# Reading an antibody interface with a Marinobacter HipA domain protein

The starting design is an antibody Fv modelled against a short helix and the neighbouring loops of its target, a HipA N-terminal subdomain 1 domain-containing protein from Marinobacter.

Target sequence: MKALVKMNRIVAGTLRRQGSKVTFEYDKDYLTLGQPALSKSLPLRPEPYESEGLPAYFSGLVSEGWLKRVQSREQRIDSDDDFALLVHNGGDLPGAITIELLDLS

Starting design: VH: EVQLVQSGAEVKKPGASVKVSCKASGYDFNTLNLHWVRQAPGQGLEWIGYINLILRETTYRRKFQGRVTMTADTSTSTVYMELSSLRSEDTAVYYCAREGFGPSMFSFEYWGQGTLVTVSS VL: DVQVTQSPSSLSASVGDRVTITCRSSQSVKKFMGLKGLSWYLHKPGKAPQLLIYEVSSRASGVPDRFSGSGSGTDFTLTISSLQPEDFATYYCQQFDNGRFTFGQGTKVEIK

Backbone model:
């Protein structure tokens, strides 16, 4: 799966899942234009962030409690699949961040 | 809030160099991407170039290539612009400026107070 | 390489007048990251420039609604619908293109 991460309506980077690995990479043009980092835990850099499962910043954006259960049931997504829940609900996040699903494969 | 505070006025002779500082504050995230813009007496605004510390890149207007150098000290959040081989036409107020965020990213939303550089014999 | 030309270079106007300033670029203003890099500034002696309009037509924070921007392609306009005493200043357009920033030569708005 692949999704665009937007900050202040512009593309800040790309979130990808390939097997068990999740990567986040800031967009090169975003880095050139001196826009804010998504979080203090994700400082601006050209190198990708790589982890098993969602990075903590993105995990914190996933719905919890009753809303997570509604999303999981209605969208037929495993309630433990935080990546899928995030990218399918990325239009309804708080703050200046949106996530736009591009590729289900 | 974003604040840009510049060093004081400078008087230089032709052929010398000048180094102007710009201290940035008010960012929640460490993003240093500062531009320099000048205005000579009776003239319009003129973009000089910028430095990007994340990518460690500089871009200068062609007119200034070879005479301008921009550097930074990340520990003090300060950018420096050095202009060498000064001429009388380099007399100007020099501003540091910062792009806006998001939709205003191609505009200079934040400005320093300006530094007058006078080049005279 | 991009040249940006403003028209007129200066004008005289009275409080309450509608003022129109044009900006012409030697190259079409193209979208980059979904945004057009065309901006307008106000500049008074002894003060730093102030952003008025970004992305062709969007007003910066705190800018009165008498200021509006419009245009496309190579031709852009700043309009002041009813000139106020504090609006006597020099106005600049600015284009972003290919990583570079270019100002117009300025338009001085003077009291008649």
């Amino acid at each position: 799966m692949k999704a665009l991460v937007k900050m202040n309506r512009i593309v800040a980077g790309t979130l990808r899942r390939q097997g068990s690995k999740v990567t986040f990479e800031y967009d090169k043009d975003y880095l050139t234009l001196g826009q804010p980092a998504l979080s203090k835990s994700l400082p601006l850099r050209p190198e990708p962030y790589e982890s098993e499962g969602l990075p903590a910043y993105f995990s914190g954006l996933v719905s919890e409690g009753w809303l997570k259960r509604v999303q999981s049931r209605e969208q037929r997504i495993d309630s433990d699949d935080d990546f899928a829940l995030l990218v399918h609900n990325g239009g309804d996040l708080p703050g200046a961040i949106t996530i736009e699903l591009l590729d289900l494969s | 809030e974003v604040q840009l505070v510049q060093s004081g006025a400078e008087v230089k002779k032709p052929g010398a160099s000048v180094k102007v500082s710009c201290k940035a504050s008010g960012y929640d995230f460490n993003t240093l991407n500062l531009h320099w813009v000048r205005q000579a007496p009776g003239q319009g605004l003129e973009w000089i170039g910028y430095i990007n510390l994340i990518l460690r890149e500089t871009t200068y207007r062609r007119k200034f290539q070879g005479r301008v150098t921009m550097t930074a000290d990340t520990s003090t959040s300060t950018v420096y612009m050095e202009l060498s081989s000064l001429r009388s036409e380099d007399t100007a107020v020099y501003y540091c400026a910062r792009e806006g965020f998001g939709p205003s990213m191609f505009s200079f939303e934040y400005w320093g107070q300006g530094t007058l550089v006078t080049v005279s014999s | 390489d991009v040249q940006v030309t403003q028209s007129p270079s200066s004008l005289s106007a009275s409080v309450g007048d509608r003022v129109t300033i044009t900006c012409r670029s030697s190259q079409s203003v193209k979208k980059f990251m979904g945004l057009k890099g065309l901006s307008w500034y106000l500049h008074k002696p002894g003060k730093a420039p102030q952003l008025l309009i970004y992305e062709v037509s969007s007003r910066a924070s705190g800018v009165p609604d008498r200021f509006s921007g419009s245009g496309s392609g190579t031709d852009f306009t700043l309009t002041i619908s009813s000139l106020q005493p504090e609006d006597f200043a020099t106005y600049y357009c600015q284009q972003f293109d290919n990583g570079r920033f270019t100002f117009g030569q300025g338009t001085k708005v003077e009291i008649k």

All structures and binding outcomes here are computer predictions, not measurements. Numbering runs sequentially along each chain and follows no antibody scheme.

The target helix spans Lys28 to Leu33. Heavy-chain Asn33 and Asn52 hydrogen-bond to the backbone at its end, while CDR-H3 follows the target loop through Gly34, Gln35 and Pro36. Light-chain CDR-L1 covers target Asp29, Tyr30 and the nearby strand residue Ile10. Each variant is compared with its parent, the best design up to that point.

## Heavy-chain F101Y

Once F101Y is made in CDR-H3, the predicted interaction is undermined. Phe101 rests against target Gln35 and Pro36, but the tyrosine variant cannot be placed reliably. The added hydroxyl may be hard to accommodate, though no contacts confirm this.

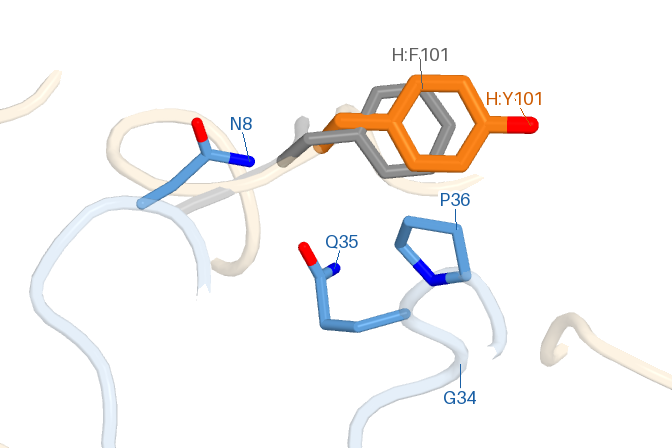
Heavy-chain F101Y, with the old side chain gray, the new one orange, and target Asn8, Gly34, Gln35 and Pro36 blue. In every panel, a dashed line is a polar contact in that particular model; the text counts only contacts that most of the models share.

## Heavy-chain N33I

The N33I variant, altered in CDR-H1, is predicted to be a far weaker binder than the parent. Asn33 hydrogen-bonds to the backbone of target Thr32 and Leu33 and lies against Gly34. Isoleucine yields no trustworthy arrangement; perhaps it is too bulky so close to the target backbone.

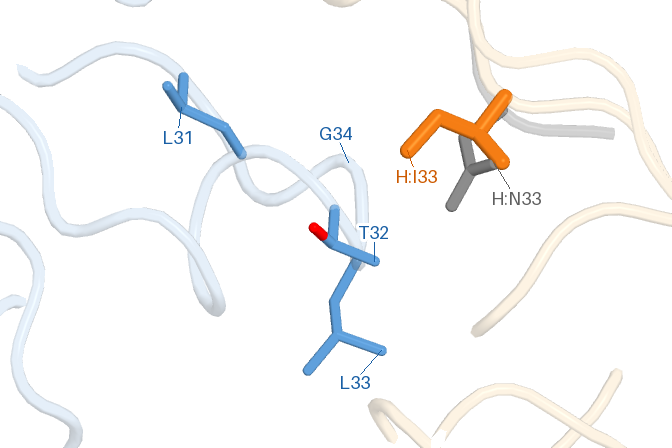
Heavy-chain N33I beside target Leu31, Thr32, Leu33 and Gly34.

## Light-chain F32H

Judged against the parent, the F32H variant's modelled hold is looser. In CDR-L1, Phe32 leans on target Asp29. Histidine might seem a natural partner for an acid, but its placement is uncertain, leaving the loss unexplained.

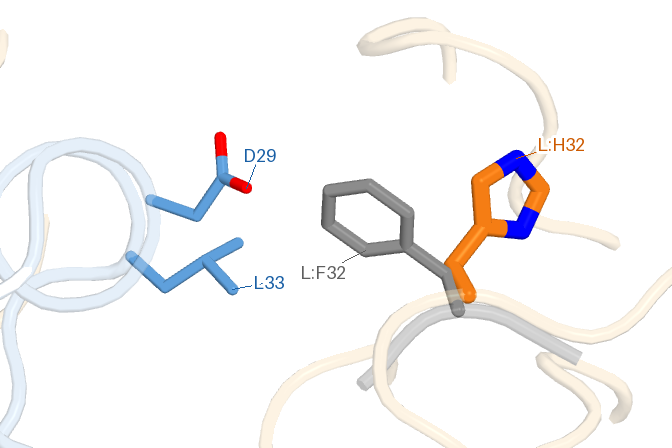
Light-chain F32H, laid onto the parent's pose, near target Asp29 and Leu33.

## Heavy-chain G100T

With G100T in CDR-H3, the computed interaction weakens. Gly100 hydrogen-bonds through its backbone to target Gln35, and the variant has no dependable bound structure. Glycine permits backbone angles that branched threonine resists, which may matter here.

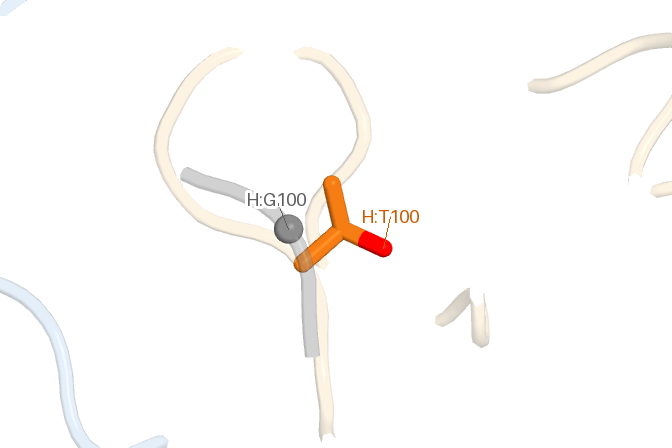
Heavy-chain G100T, with no target residue close enough to be drawn.

## Light-chain G99F

The G99F variant is a stronger predicted binder than the parent. Gly99 in CDR-L3 makes no lasting contact, whereas phenylalanine lies across target Asp29, Thr32 and Leu33. Covering this helix face probably supplies the gain.

Elsewhere, light-chain Phe32 reaches target Leu33, and heavy-chain Leu32 gains a backbone hydrogen bond to target Gly34. Heavy-chain Phe29 leaves target Pro36 and Ala37, and heavy-chain Asn33 leaves Gly34. This variant becomes the parent.

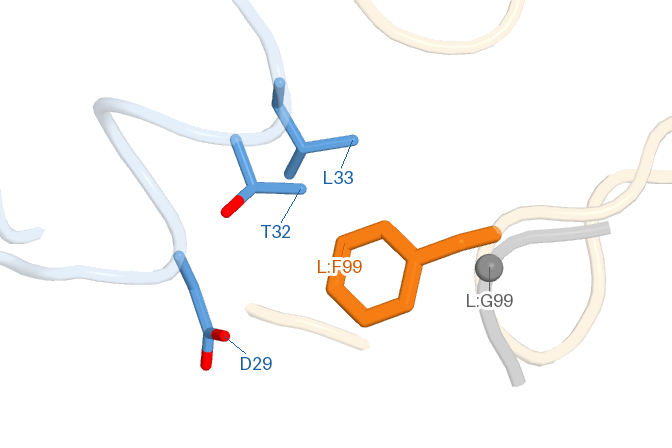
Light-chain G99F with target Asp29, Thr32 and Leu33.

## Heavy-chain G102R

Compared with that parent, G102R has a far looser predicted hold. Gly102 provides another CDR-H3 backbone hydrogen bond to target Gln35. The arginine variant cannot be positioned with confidence, possibly because a large side chain disturbs this glycine-rich turn.

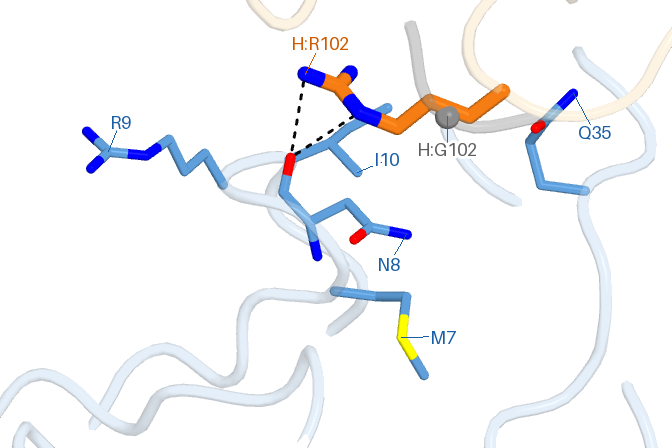
Heavy-chain G102R near target Met7, Asn8, Arg9, Ile10 and Gln35.

## Heavy-chain N33V

Once N33V is made, the modelled interaction is strengthened. The parent's Asn33 hydrogen-bonds to the backbone of target Thr32, while valine only grazes Leu31 through Gly34. However, heavy-chain Ile54 now meets target Leu31, and heavy-chain Arg98 bonds to the Gly34 backbone, as it does in the starting design. The recently gained contacts of heavy-chain Leu32 and light-chain Phe32 disappear.

Valine, one carbon smaller than isoleucine, may let its neighbours settle, although the two are tested in different parents. N33V is carried forward.

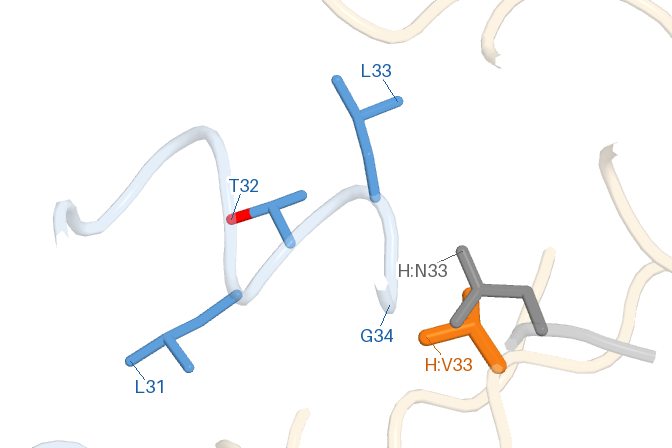
Heavy-chain N33V alongside target Leu31 through Gly34.

## Heavy-chain V33A

The V33A variant is expected to bind more weakly than the parent. Alanine brushes only target Thr32 and Gly34, giving up valine's light touch on Leu31 and Leu33. Although heavy-chain Tyr50 gains contact with target Thr32, alanine probably leaves the space underfilled.

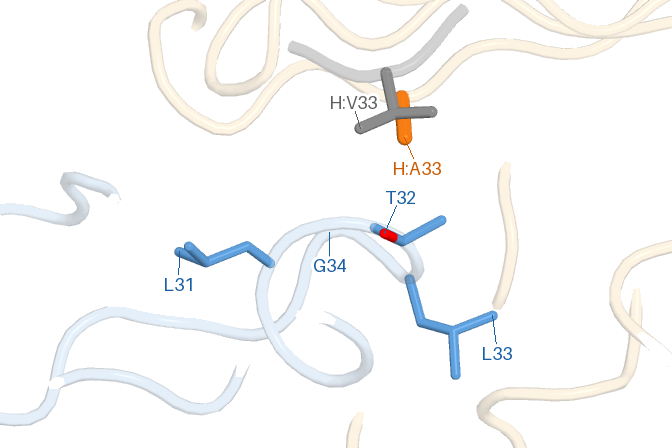
Heavy-chain V33A facing target Leu31 through Gly34.

## Heavy-chain F101G with light-chain M33Y/F99G

Against the parent, combining F101G with M33Y/F99G makes the computed hold far looser. Light-chain Met33 contacts target Ile10 and Tyr30; tyrosine meets Ile10, Val11 and Asp29 and hydrogen-bonds to Asp27 and the Tyr30 backbone.

Meanwhile, the glycines remove the heavy-chain ring from target Pro36 and the light-chain ring from the helix, and heavy-chain Arg98 loses its bond to target Gly34. Undoing G99F plausibly contributes, but this combination cannot apportion the loss.

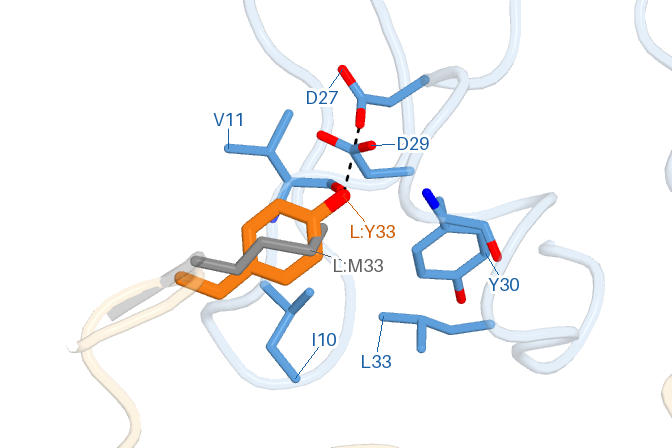
Light-chain M33Y in the combined variant, with target Ile10, Val11, Asp27, Asp29 and Tyr30.

## Heavy-chain G100Y/G102D with light-chain M33W

Once G100Y/G102D and M33W are made, the predicted interaction is severely undermined. Tryptophan spreads beyond methionine's contacts to target Val11, Asp29, Leu33 and Gln35. Light-chain Leu35 shifts from target Ile10 to Arg9, which also forms a salt bridge with light-chain Glu55.

Yet both former glycine positions lose their bonds to target Gln35, and heavy-chain Arg98 releases Gly34. The added surface apparently cannot make up for those hydrogen bonds.

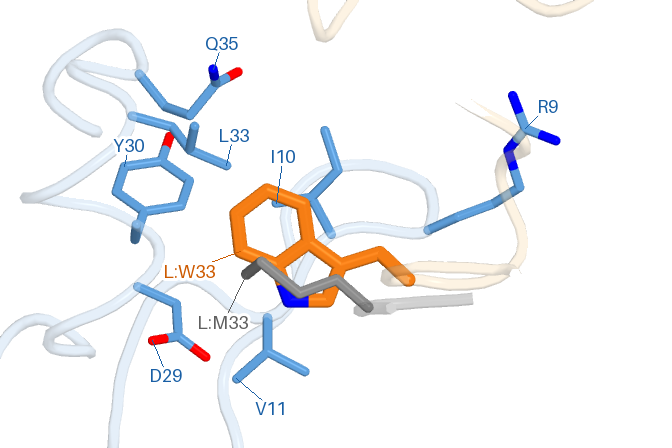
Light-chain M33W among target Arg9, Ile10, Val11, Asp29, Tyr30, Leu33 and Gln35.

## Light-chain M33Y

The M33Y variant is about equal to the parent in predicted binding. Tyrosine keeps methionine's contact with target Ile10 and exchanges packing against Tyr30 for hydrogen bonds to its backbone and to Asp27. Such bonds may merely repay the cost of displacing water. This points to the glycines as the likely problem in the earlier M33Y combination. The parent keeps methionine.

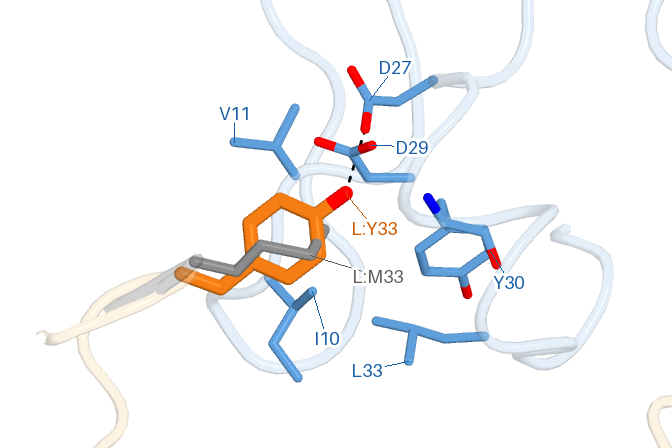
Light-chain M33Y alone, with target Ile10, Asp27 and Tyr30 among its neighbours.

## Heavy-chain V33I/M105W with light-chain F96Y

Judged against the parent, V33I/M105W with F96Y gives a much looser modelled hold. In the parent, heavy-chain Met105 sits among target Ile10, Leu33 and Gln35, while heavy-chain Val33 and light-chain Phe96 skim the helix end. All three side chains grow, and no reliable complex emerges. Isoleucine is suspect given N33I, but its share is not isolated.

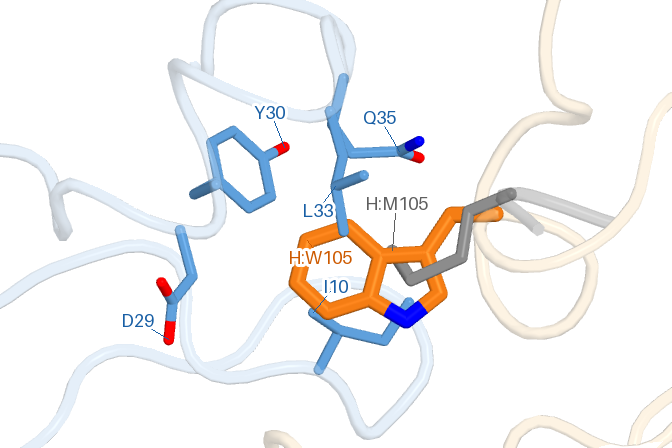
Heavy-chain M105W near target Ile10, Asp29, Tyr30, Leu33 and Gln35.

## Heavy-chain F106P

With F106P in CDR-H3, the computed interaction is weakened. Proline contacts target Leu33 as phenylalanine does, and heavy-chain Glu99 and light-chain Phe32 join it there. The contacts therefore do not explain the loss; proline's constrained backbone may strain the loop.

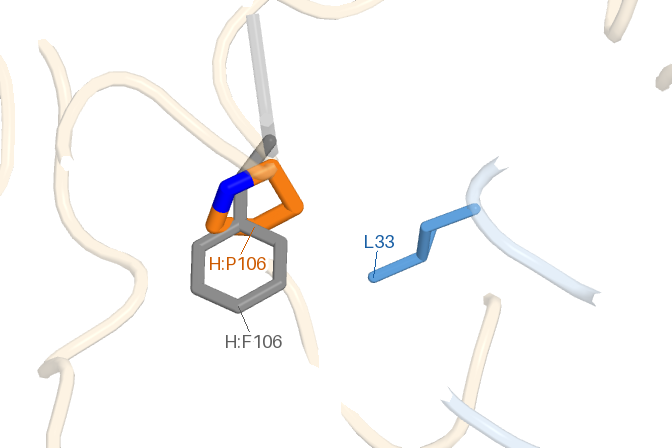
Heavy-chain F106P beside target Leu33.

## Heavy-chain F106I

The F106I variant is predicted to bind much like the parent. Isoleucine only brushes target Leu33, which light-chain Phe32 now contacts, while light-chain Met33 leaves target Tyr30. An aromatic ring seems dispensable here, though the parent retains it.

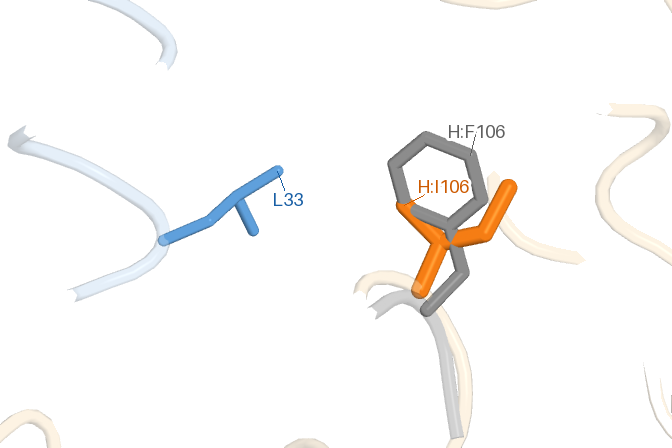
Heavy-chain F106I next to target Leu33.

## Heavy-chain E99L/M105Q with light-chain F99H

Relative to the parent, E99L/M105Q with F99H has a firmer predicted hold. Light-chain His99 preserves the ring contacts with target Asp29, Thr32 and Leu33 and adds a hydrogen bond to Asp29. Heavy-chain Gln105 keeps methionine's partners, target Ile10, Leu33 and Gln35, and heavy-chain Tyr50 gains target Thr32.

Heavy-chain Leu99, like the glutamate before it, scarcely reaches target Leu33, but removes a charge near that nonpolar side chain. Either this or the new bond could help, and no replacement can be credited alone. All three enter the new parent.

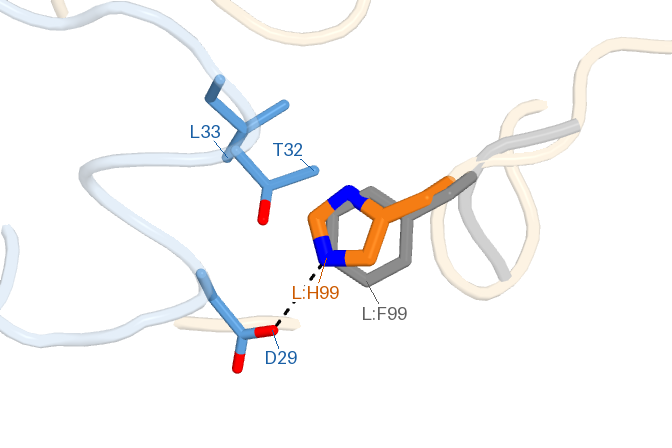
Light-chain F99H with target Asp29, Thr32 and Leu33.

## Heavy-chain L99W/F101I with light-chain M33I

Once L99W/F101I and M33I are made, the modelled interaction is greatly undermined. The parent has heavy-chain Leu99 near target Leu33, heavy-chain Phe101 on Pro36, and light-chain Met33 against Asp29 and Tyr30. The variant's placement is unresolved, so crowding by tryptophan is only one possible cause.

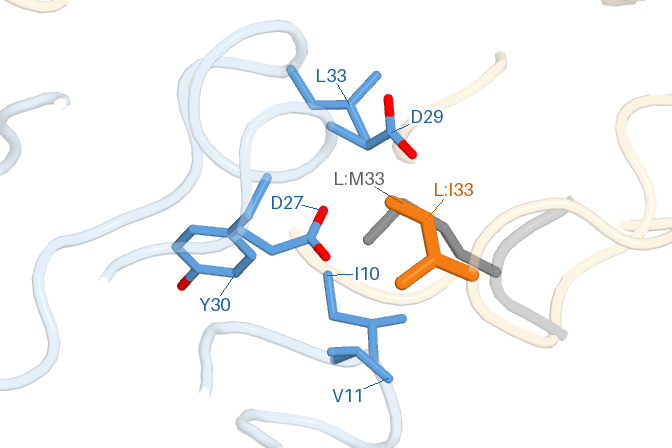
Light-chain M33I near target Ile10, Val11, Asp27, Asp29, Tyr30 and Leu33.

## Heavy-chain F101S

The F101S variant is essentially no different from the parent in computed binding. Serine still rests on target Pro36, as phenylalanine does. Alongside F101Y in an earlier parent, this suggests that shrinking the side chain is easier than extending it. Phe101 stays.

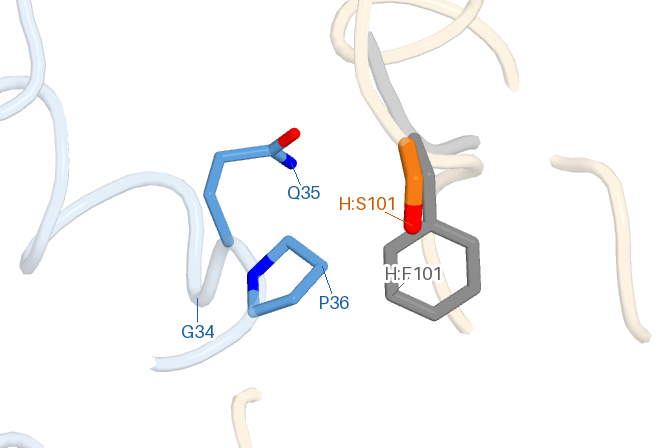
Heavy-chain F101S beside target Gly34, Gln35 and Pro36.

## Heavy-chain T31V

Judged against the parent, the T31V variant's predicted hold is neither firmer nor looser. These similarly shaped CDR-H1 side chains both contact target Leu44, so threonine's hydroxyl appears to add little. The parent is unchanged.

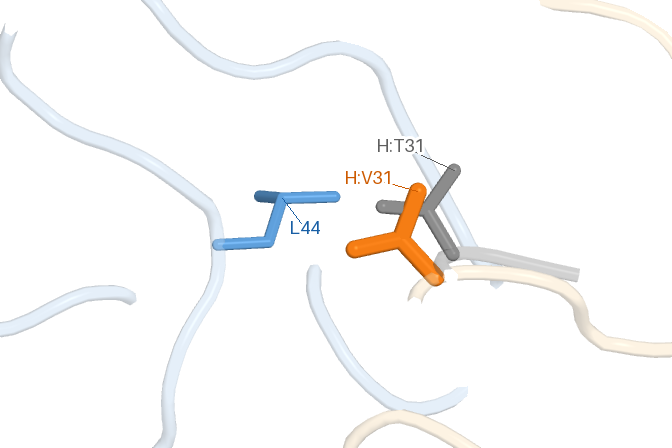
Heavy-chain T31V with target Leu44.

## The resulting design

The best design overall carries heavy-chain N33V/E99L/M105Q and light-chain G99H relative to the start. Its predicted binding is far better than the starting design's, with moderate confidence in the modelled interface.

Final design: VH: EVQLVQSGAEVKKPGASVKVSCKASGYDFNTLVLHWVRQAPGQGLEWIGYINLILRETTYRRKFQGRVTMTADTSTSTVYMELSSLRSEDTAVYYCARLGFGPSQFSFEYWGQGTLVTVSS VL: DVQVTQSPSSLSASVGDRVTITCRSSQSVKKFMGLKGLSWYLHKPGKAPQLLIYEVSSRASGVPDRFSGSGSGTDFTLTISSLQPEDFATYYCQQFDNHRFTFGQGTKVEIK

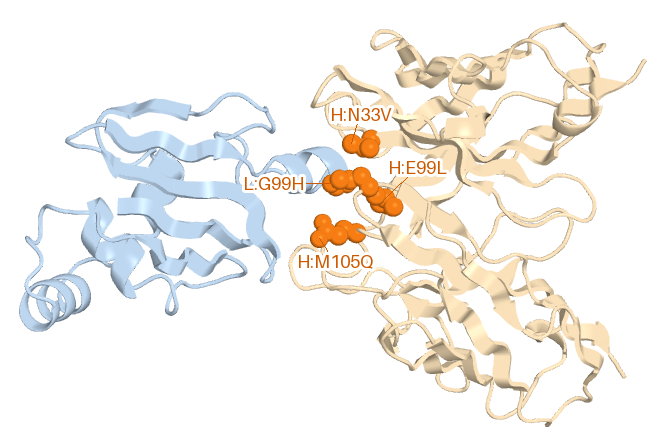
The whole final complex, with the target pale blue, the binder pale orange, and side chains that differ from the start as orange spheres.

## What this target wants from a binder

The predictions favor covering the target helix at Asp29, Thr32 and Leu33 with a ring at light-chain position 99. Phenylalanine serves, and the best combination pairs a hydrogen-bonding histidine there with heavy-chain Leu99 and Gln105.

At the helix end, they favor compact valine at heavy-chain position 33, with heavy-chain Asn52 and Arg98 bonding to the target backbone, although those two are never varied. Heavy-chain Gly100 and Gly102 are best kept for their backbone bonds to target Gln35, and light-chain Phe32 is preferred to histidine beside target Asp29.

There is latitude for heavy-chain Val31, Ser101 or Ile106, or light-chain Tyr33, each taken singly. The predictions disfavor isoleucine or alanine at heavy-chain position 33, tyrosine at 101, proline at 106, and extra contacts that come at the expense of the CDR-H3 backbone bonds.